Client: Which surface does this minibinder cover on its target, a BTB domain-containing protein from Pentapetalae?

Target: MAPTGKLSGFRREGSDWFCNGGLPSDITVSIEGVTFHLHKFPLVSKSGKFAKANDESKDTDKKTLKMVLEEFPGGPDTFLIAAKFCYGYRVELTARNVVSVHCAAEYLEMTDEFGEGNLLSKSESFFHRNTLRNWKDCILALQSSESVLPRAEKLQLVGKCLNALSMMVCTDPSLFGWPMMMYWEFSEPWWKHSLEWHQHWCQDSELRI

Starting binder: SRESRRSFRRLIRQLRRLVRRIKRILRAHGISYEDTSPDDEYPRAVRAIIRQLEELIRRLERRV

Folding the sequences together gives this model.
Amino acid sequence: MAPTGKLSGFRREGSDWFCNGGLPSDITVSIEGVTFHLHKFPLVSKSGKFAKANDESKDTDKKTLKMVLEEFPGGPDTFLIAAKFCYGYRVELTARNVVSVHCAAEYLEMTDEFGEGNLLSKSESFFHRNTLRNWKDCILALQSSESVLPRAEKLQLVGKCLNALSMMVCTDPSLFGWPMMMYWEFSEPWWKHSLEWHQHWCQDSELRI
Amino acid sequence: SRESRRSFRRLIRQLRRLVRRIKRILRAHGISYEDTSPDDEYPRAVRAIIRQLEELIRRLERRV
């Protein structure tokens, strides 16, 4: 079992990644010419895809499981984040990586079936609680989605970013530089909760395409 | 891939629709999107949103 909550034992040598666990690796994972020499137990514990591959490999004579992950969302860099998570290391989610990490977690079937608070639900929570709360992060997430289409679209991440941006534009006049008298009071501005503001700017004509 | 190109085209359409909606809101309030000086703080955030969305559209168009 790898150390938890501390510095990562992952190291790179050329196009190969290793995790210093004291045990010889028993699984190799290849993504876009980058090879990860890892251990079955951490990966199988958190990933339905690795669990299934491990079960299928029990019918062979080979002791080392070898997998090639084609079209892996976010490439080797994103897989490294998912692998670190499997080993119990803390991973940093950001507006720039959350879309790719969520797509990767879905690809690897890192669902709560394989442990409460798994990567799929953690990335979803970060997306809704942090990313969708400000326009800058929504744009960063949309930009990062470029490399993981169509999966990011199918998982509703693109639509949610666009909806959040649309709602922020329609419900926050400060983005438009409206007169400062709407912000000089210490109380909430009148438009934040006004049904008339919402109906006037947000609901009128976008359905007429 | 063809599926990816279709997804890019859908995103481009959605982004263009959002930009048009933002510009319509600006016009309805007498704010010119194109007529901004460096010293004018209004509407800095909205200009940044439009500019970044249009840049994203251009990038996606090059991949279609």

Consultant: Its two helices lie across a largely hydrophobic patch, including the target's W135, I139, L142, L149, L162 and V169, bordered by charged E146, E153 and K154. The structures and binding effects here are a model's presumably reasonable guesses, and none is a measurement.

Client: The first round makes R17F and I31V. The binder's R17 rests against the target's E206, and I31 grazes F176.

Consultant: Predicted binding is essentially unchanged, so the starting design stays. F17 touches the target's E206 and L207, but V31 has no steady partner and other contacts with F176 and W201 fade, perhaps offsetting any gain.

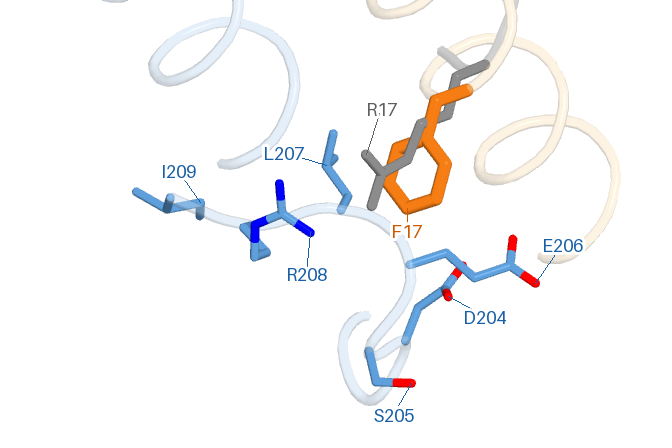
R17F beside target residues D204 to I209, with the old side chain gray, the new one orange and the target blue. Dashes in these pictures mark polar contacts in a single prediction; the text follows the consensus of the predictions, so the two can differ.

Client: Next, L11D with I25L? Binder L11 lightly touches the target's L149, V158 and L162, while I25 lies against F176 and W201.

Consultant: Predicted affinity decreases sharply, and the model cannot place the binder reliably. A charge among those hydrophobic residues is probably costly, though this pair does not isolate it.

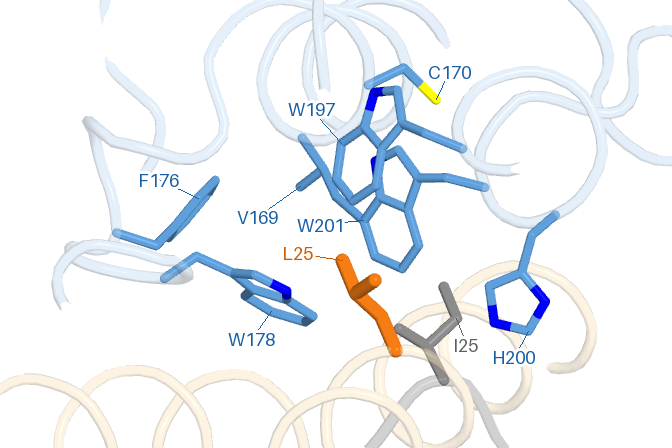
I25L with target residues including F176 and W201.

Client: What about I25A and P43G? Both original residues contact the target's F176.

Consultant: The prediction comes out about level, so neither is kept. The binder shifts: A25 meets the target's C170, G43 has no regular contact, and binder Y42 hydrogen-bonds to the backbone of V169. That rearrangement may make up for the smaller side chains.

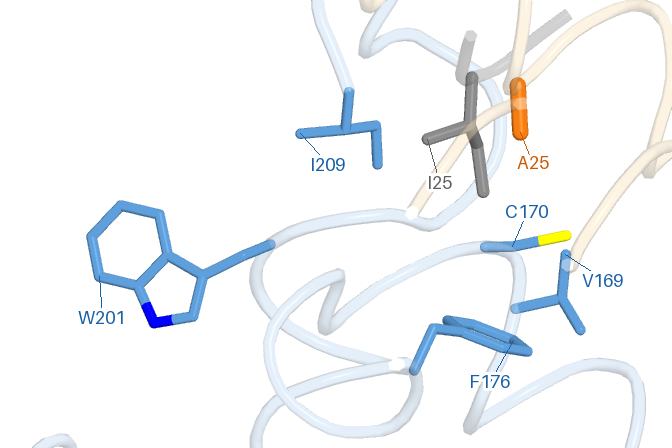
I25A with target residues including C170, F176 and W201.

Client: Now L11D comes with I49V, in the second helix, where I49 touches the target's W135.

Consultant: This falls far behind in the prediction, again without a dependable pose. Suspicion grows around the shared aspartate, which would be hard to bury.

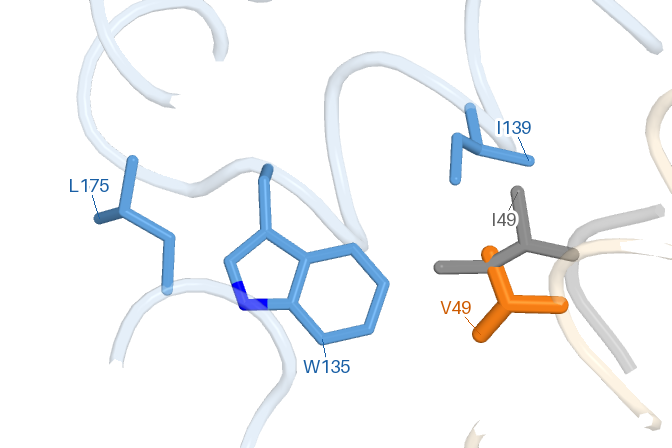
I49V with the target's W135, I139 and L175.

Client: And R17V alone, replacing the arginine beside the target's E206?

Consultant: Predicted affinity holds steady, and the starting design remains. V17 has no lasting target contact, so the arginine's contact appears dispensable.

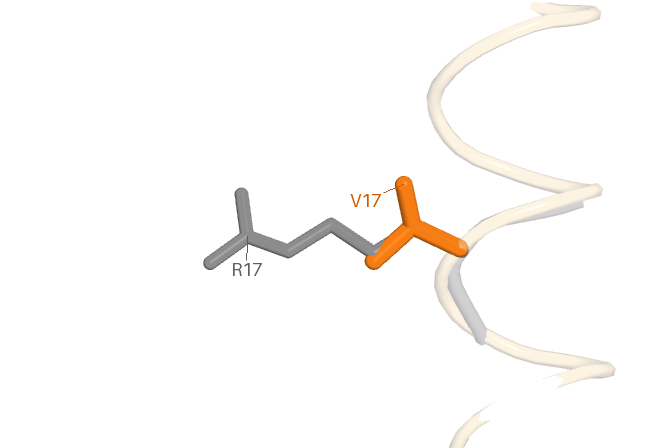
R17V, with the old binder laid onto the new pose and no target residue near enough to draw.

Client: How do I25V and I49V fare, trimming the isoleucines at the target's F176 and W201, and at W135?

Consultant: They make no real difference to predicted binding and are left out. V25 touches the target's C170, while V49 reaches W135, V169 and F176. Since I49V is tolerated here, L11D looks responsible for their joint result.

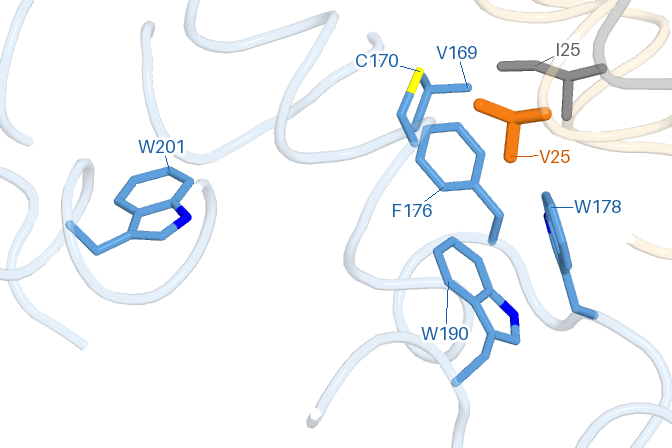
I25V with target residues including C170, F176 and W201.

Client: Then come E3Q and L11A. Binder E3 touches the target's P150 and forms a salt bridge with K154; L11 borders the hydrophobic patch.

Consultant: Predicted binding is greatly reduced, with no trustworthy placement. Glutamine gives up the charge pairing and alanine probably leaves a hydrophobic gap. Either or both could be the cause.

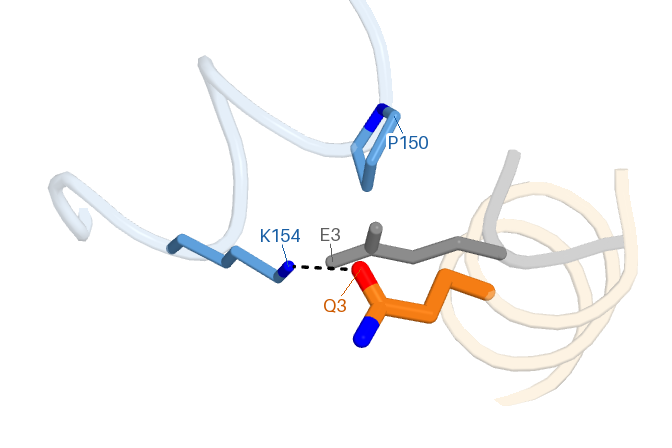
E3Q with the target's P150 and K154.

Client: What happens with R59S? That arginine forms a salt bridge with the target's E146.

Consultant: Predicted affinity increases, making this the best design so far. S59 only brushes E146, so the contacts do not explain the gain. Possibly the second arginine is redundant, since binder R63 also pairs with that glutamate.

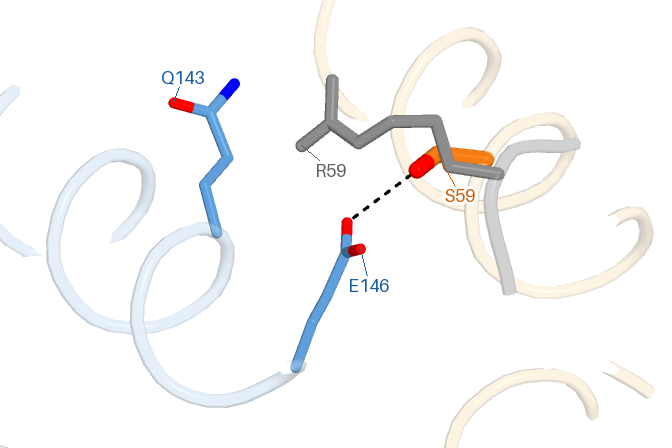
R59S with the target's Q143 and E146.

Client: On top of R59S, this round adds L11S and Y42I. L11 skims the target's L142, L149, V158 and L162, and Y42 rests on G177.

Consultant: The pair comes out far behind in the prediction. S11 faintly touches L149, E153 and V158, I42 has no steady partner, and binder S4 loses a hydrogen bond to the backbone of L149. Every replacement of L11 accompanies a large predicted loss. It never changes alone, but its hydrophobic bulk seems more important than its light contacts suggest.

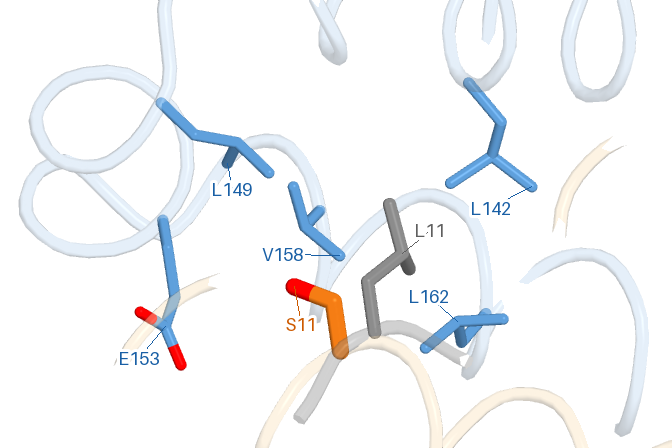
L11S with the target's L142, L149, E153, V158 and L162.

Client: What of A48E with R63K? A48 just reaches the target's W135, and R63 makes that salt bridge with E146.

Consultant: Predicted binding is improved, and both join R59S in the best design so far. E48 lies against W135, plausibly using its longer side chain to cover the ring, while K63 preserves the salt bridge. Binder L53 also gains contact with the target's I139. Neither change can be credited separately.

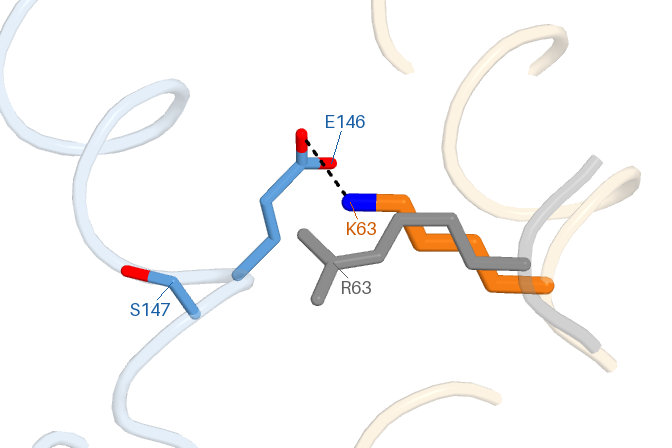
R63K with the target's E146 and S147.

Client: Next are R21H and Q52I. Here binder R21 hydrogen-bonds to the backbone of the target's C202 and touches L207, while Q52 sits against I139.

Consultant: The prediction is much the same, so both are set aside. H21 hydrogen-bonds to the target's S166 and meets W197 and W201, and I52 stays on I139. Binder E48 loses W135, however, so this may simply be an exchange of contacts.

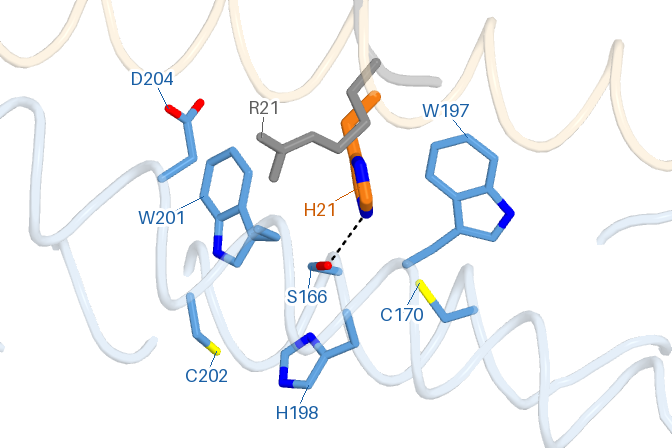
R21H with target residues including S166, W197, W201 and C202.

Client: And I22L with L56V? I22 contacts the target's V169, and L56 contacts L142 and Q143.

Consultant: Predicted affinity drops steeply. L22 still meets V169, but V56 keeps only Q143. The shorter valine probably cannot reach L142, and it suits a helix less well, although leucine's different shape at position 22 could also contribute.

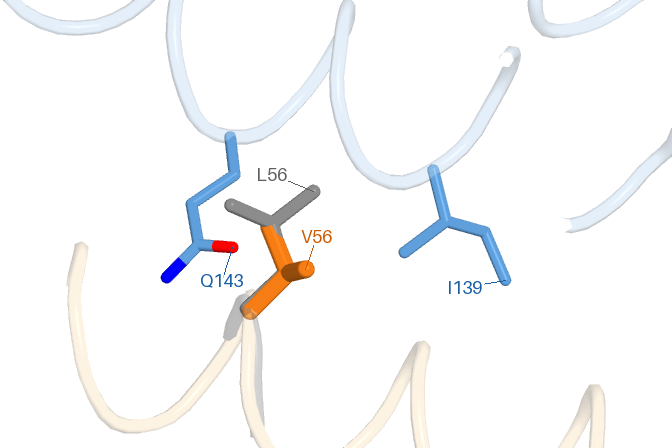
L56V near the target's I139 and Q143, with the old binder laid onto the new pose.

Client: How about I22S and Y42W, replacing the residues on the target's V169 and G177?

Consultant: These come out ahead in the prediction and are carried into the best design so far. S22 only grazes V169, while W42 lies against the target's P173. Binder I25 trades F176 and W201 for V169, and R21 engages S166 and C170. Tryptophan's broad ring suits a proline, and the small serine may let the helix settle differently, but their effects are not separated.

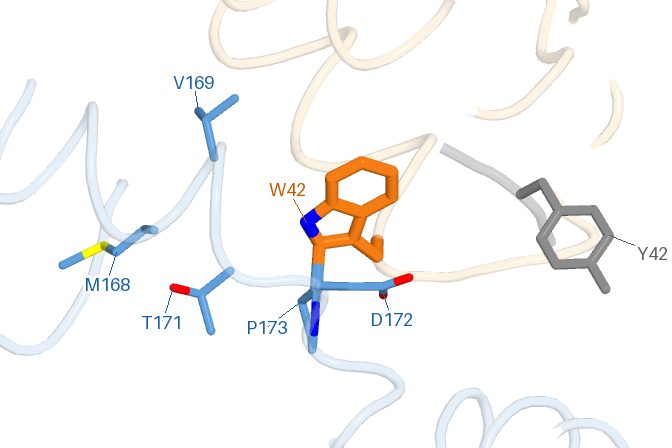
Y42W near the target's M168, V169, T171, D172 and P173, with the old binder laid onto the new pose.

Client: Now H29K and I49M. H29 is in faint contact with the target's D172, and I49 touches W135 and I139.

Consultant: Predicted binding is unchanged overall, and neither is retained. K29 forms a salt bridge with D172, and M49 reaches W135, L165 and V169 but leaves I139. An exposed charge pair may add little, and methionine seems to swap one hydrophobic fit for another.

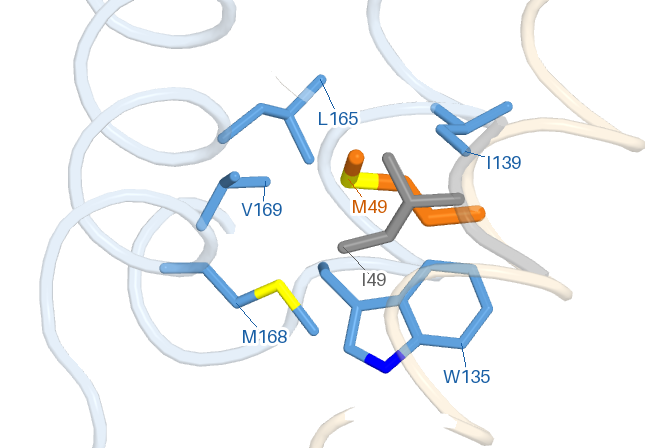
I49M near the target's W135, I139, L165, M168 and V169, with the old binder laid onto the new pose.

Client: What do F8I and Q52S do? F8 rests against the target's E146 and L149, and Q52 against I139.

Consultant: They finish about even with the best design so far in the prediction, and are dropped. Both new residues keep the same partners, suggesting that position 8 needs no aromatic ring and position 52 no long side chain.

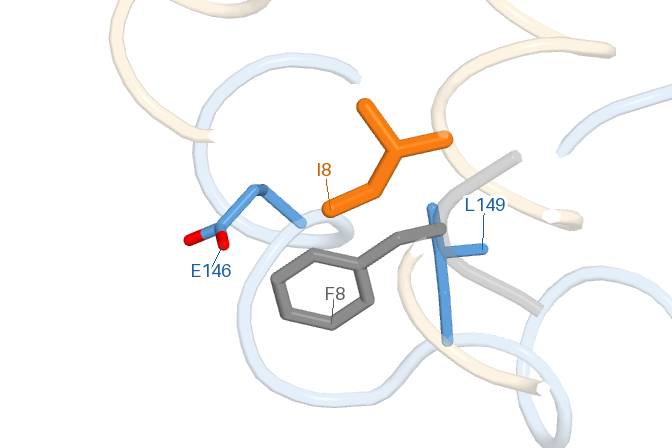
F8I with the target's E146 and L149.

Client: And A45I with R47D? A45 touches the target's W135, while R47 has no consistent target contact.

Consultant: Predicted affinity stays about where it is, so neither is adopted. I45 still touches W135, with no apparent benefit from its bulk. D47 also lacks a partner, which probably explains why reversing the charge is tolerated.

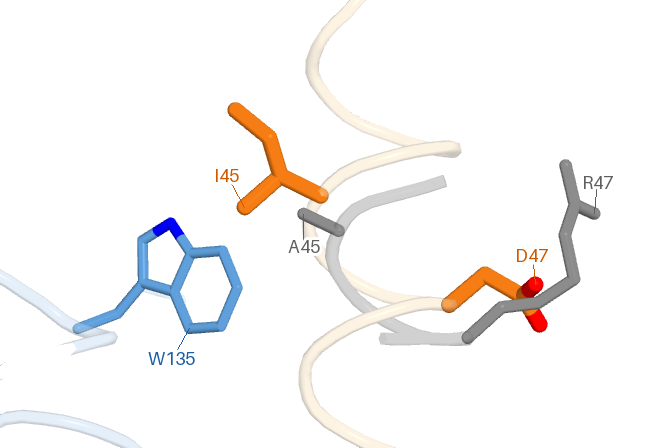
A45I and R47D, with the target's W135.

Client: Which design is best overall, and what does this target want?

Consultant: The best carries I22S, Y42W, A48E, R59S and R63K. Its predicted binding is far better than at the start, and its modelled interface is confident.

Final binder: SRESRRSFRRLIRQLRRLVRRSKRILRAHGISYEDTSPDDEWPRAVREIIRQLEELIRSLERKV

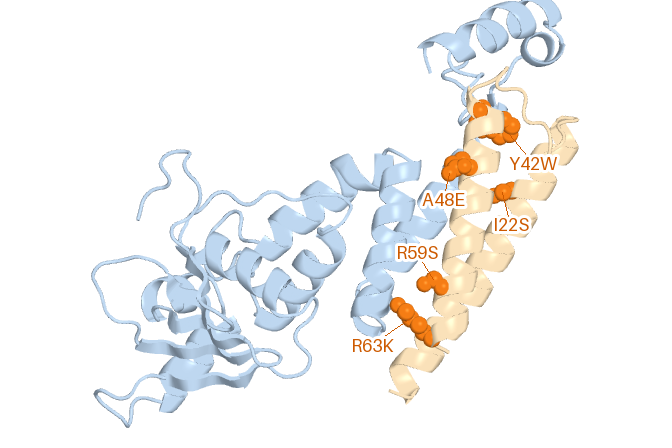
The final complex, with the target pale blue, the binder pale orange and the changed side chains as orange spheres.

The predictions favor hydrophobic side chains along the central patch: binder L11 near the target's L149, V158 and L162, L18 on L165, I49 and L53 around W135 and I139, and L56 reaching L142. Around that core, they favor binder E3 paired with the target's K154, R10 with E153, and a positive residue at 63 with E146, though L18, L53 and R10 are never varied.

They also favor serine over arginine at binder position 59 and, as paired changes, a small residue at 22 with tryptophan at 42 against the target's P173, and glutamate at 48 against W135 with lysine at 63. Positions 17, 25, 47 and 52 appear permissive. Avoid small or charged residues at 11, be wary of shortening L56 or neutralizing E3, and do not assume that another salt bridge will increase predicted affinity.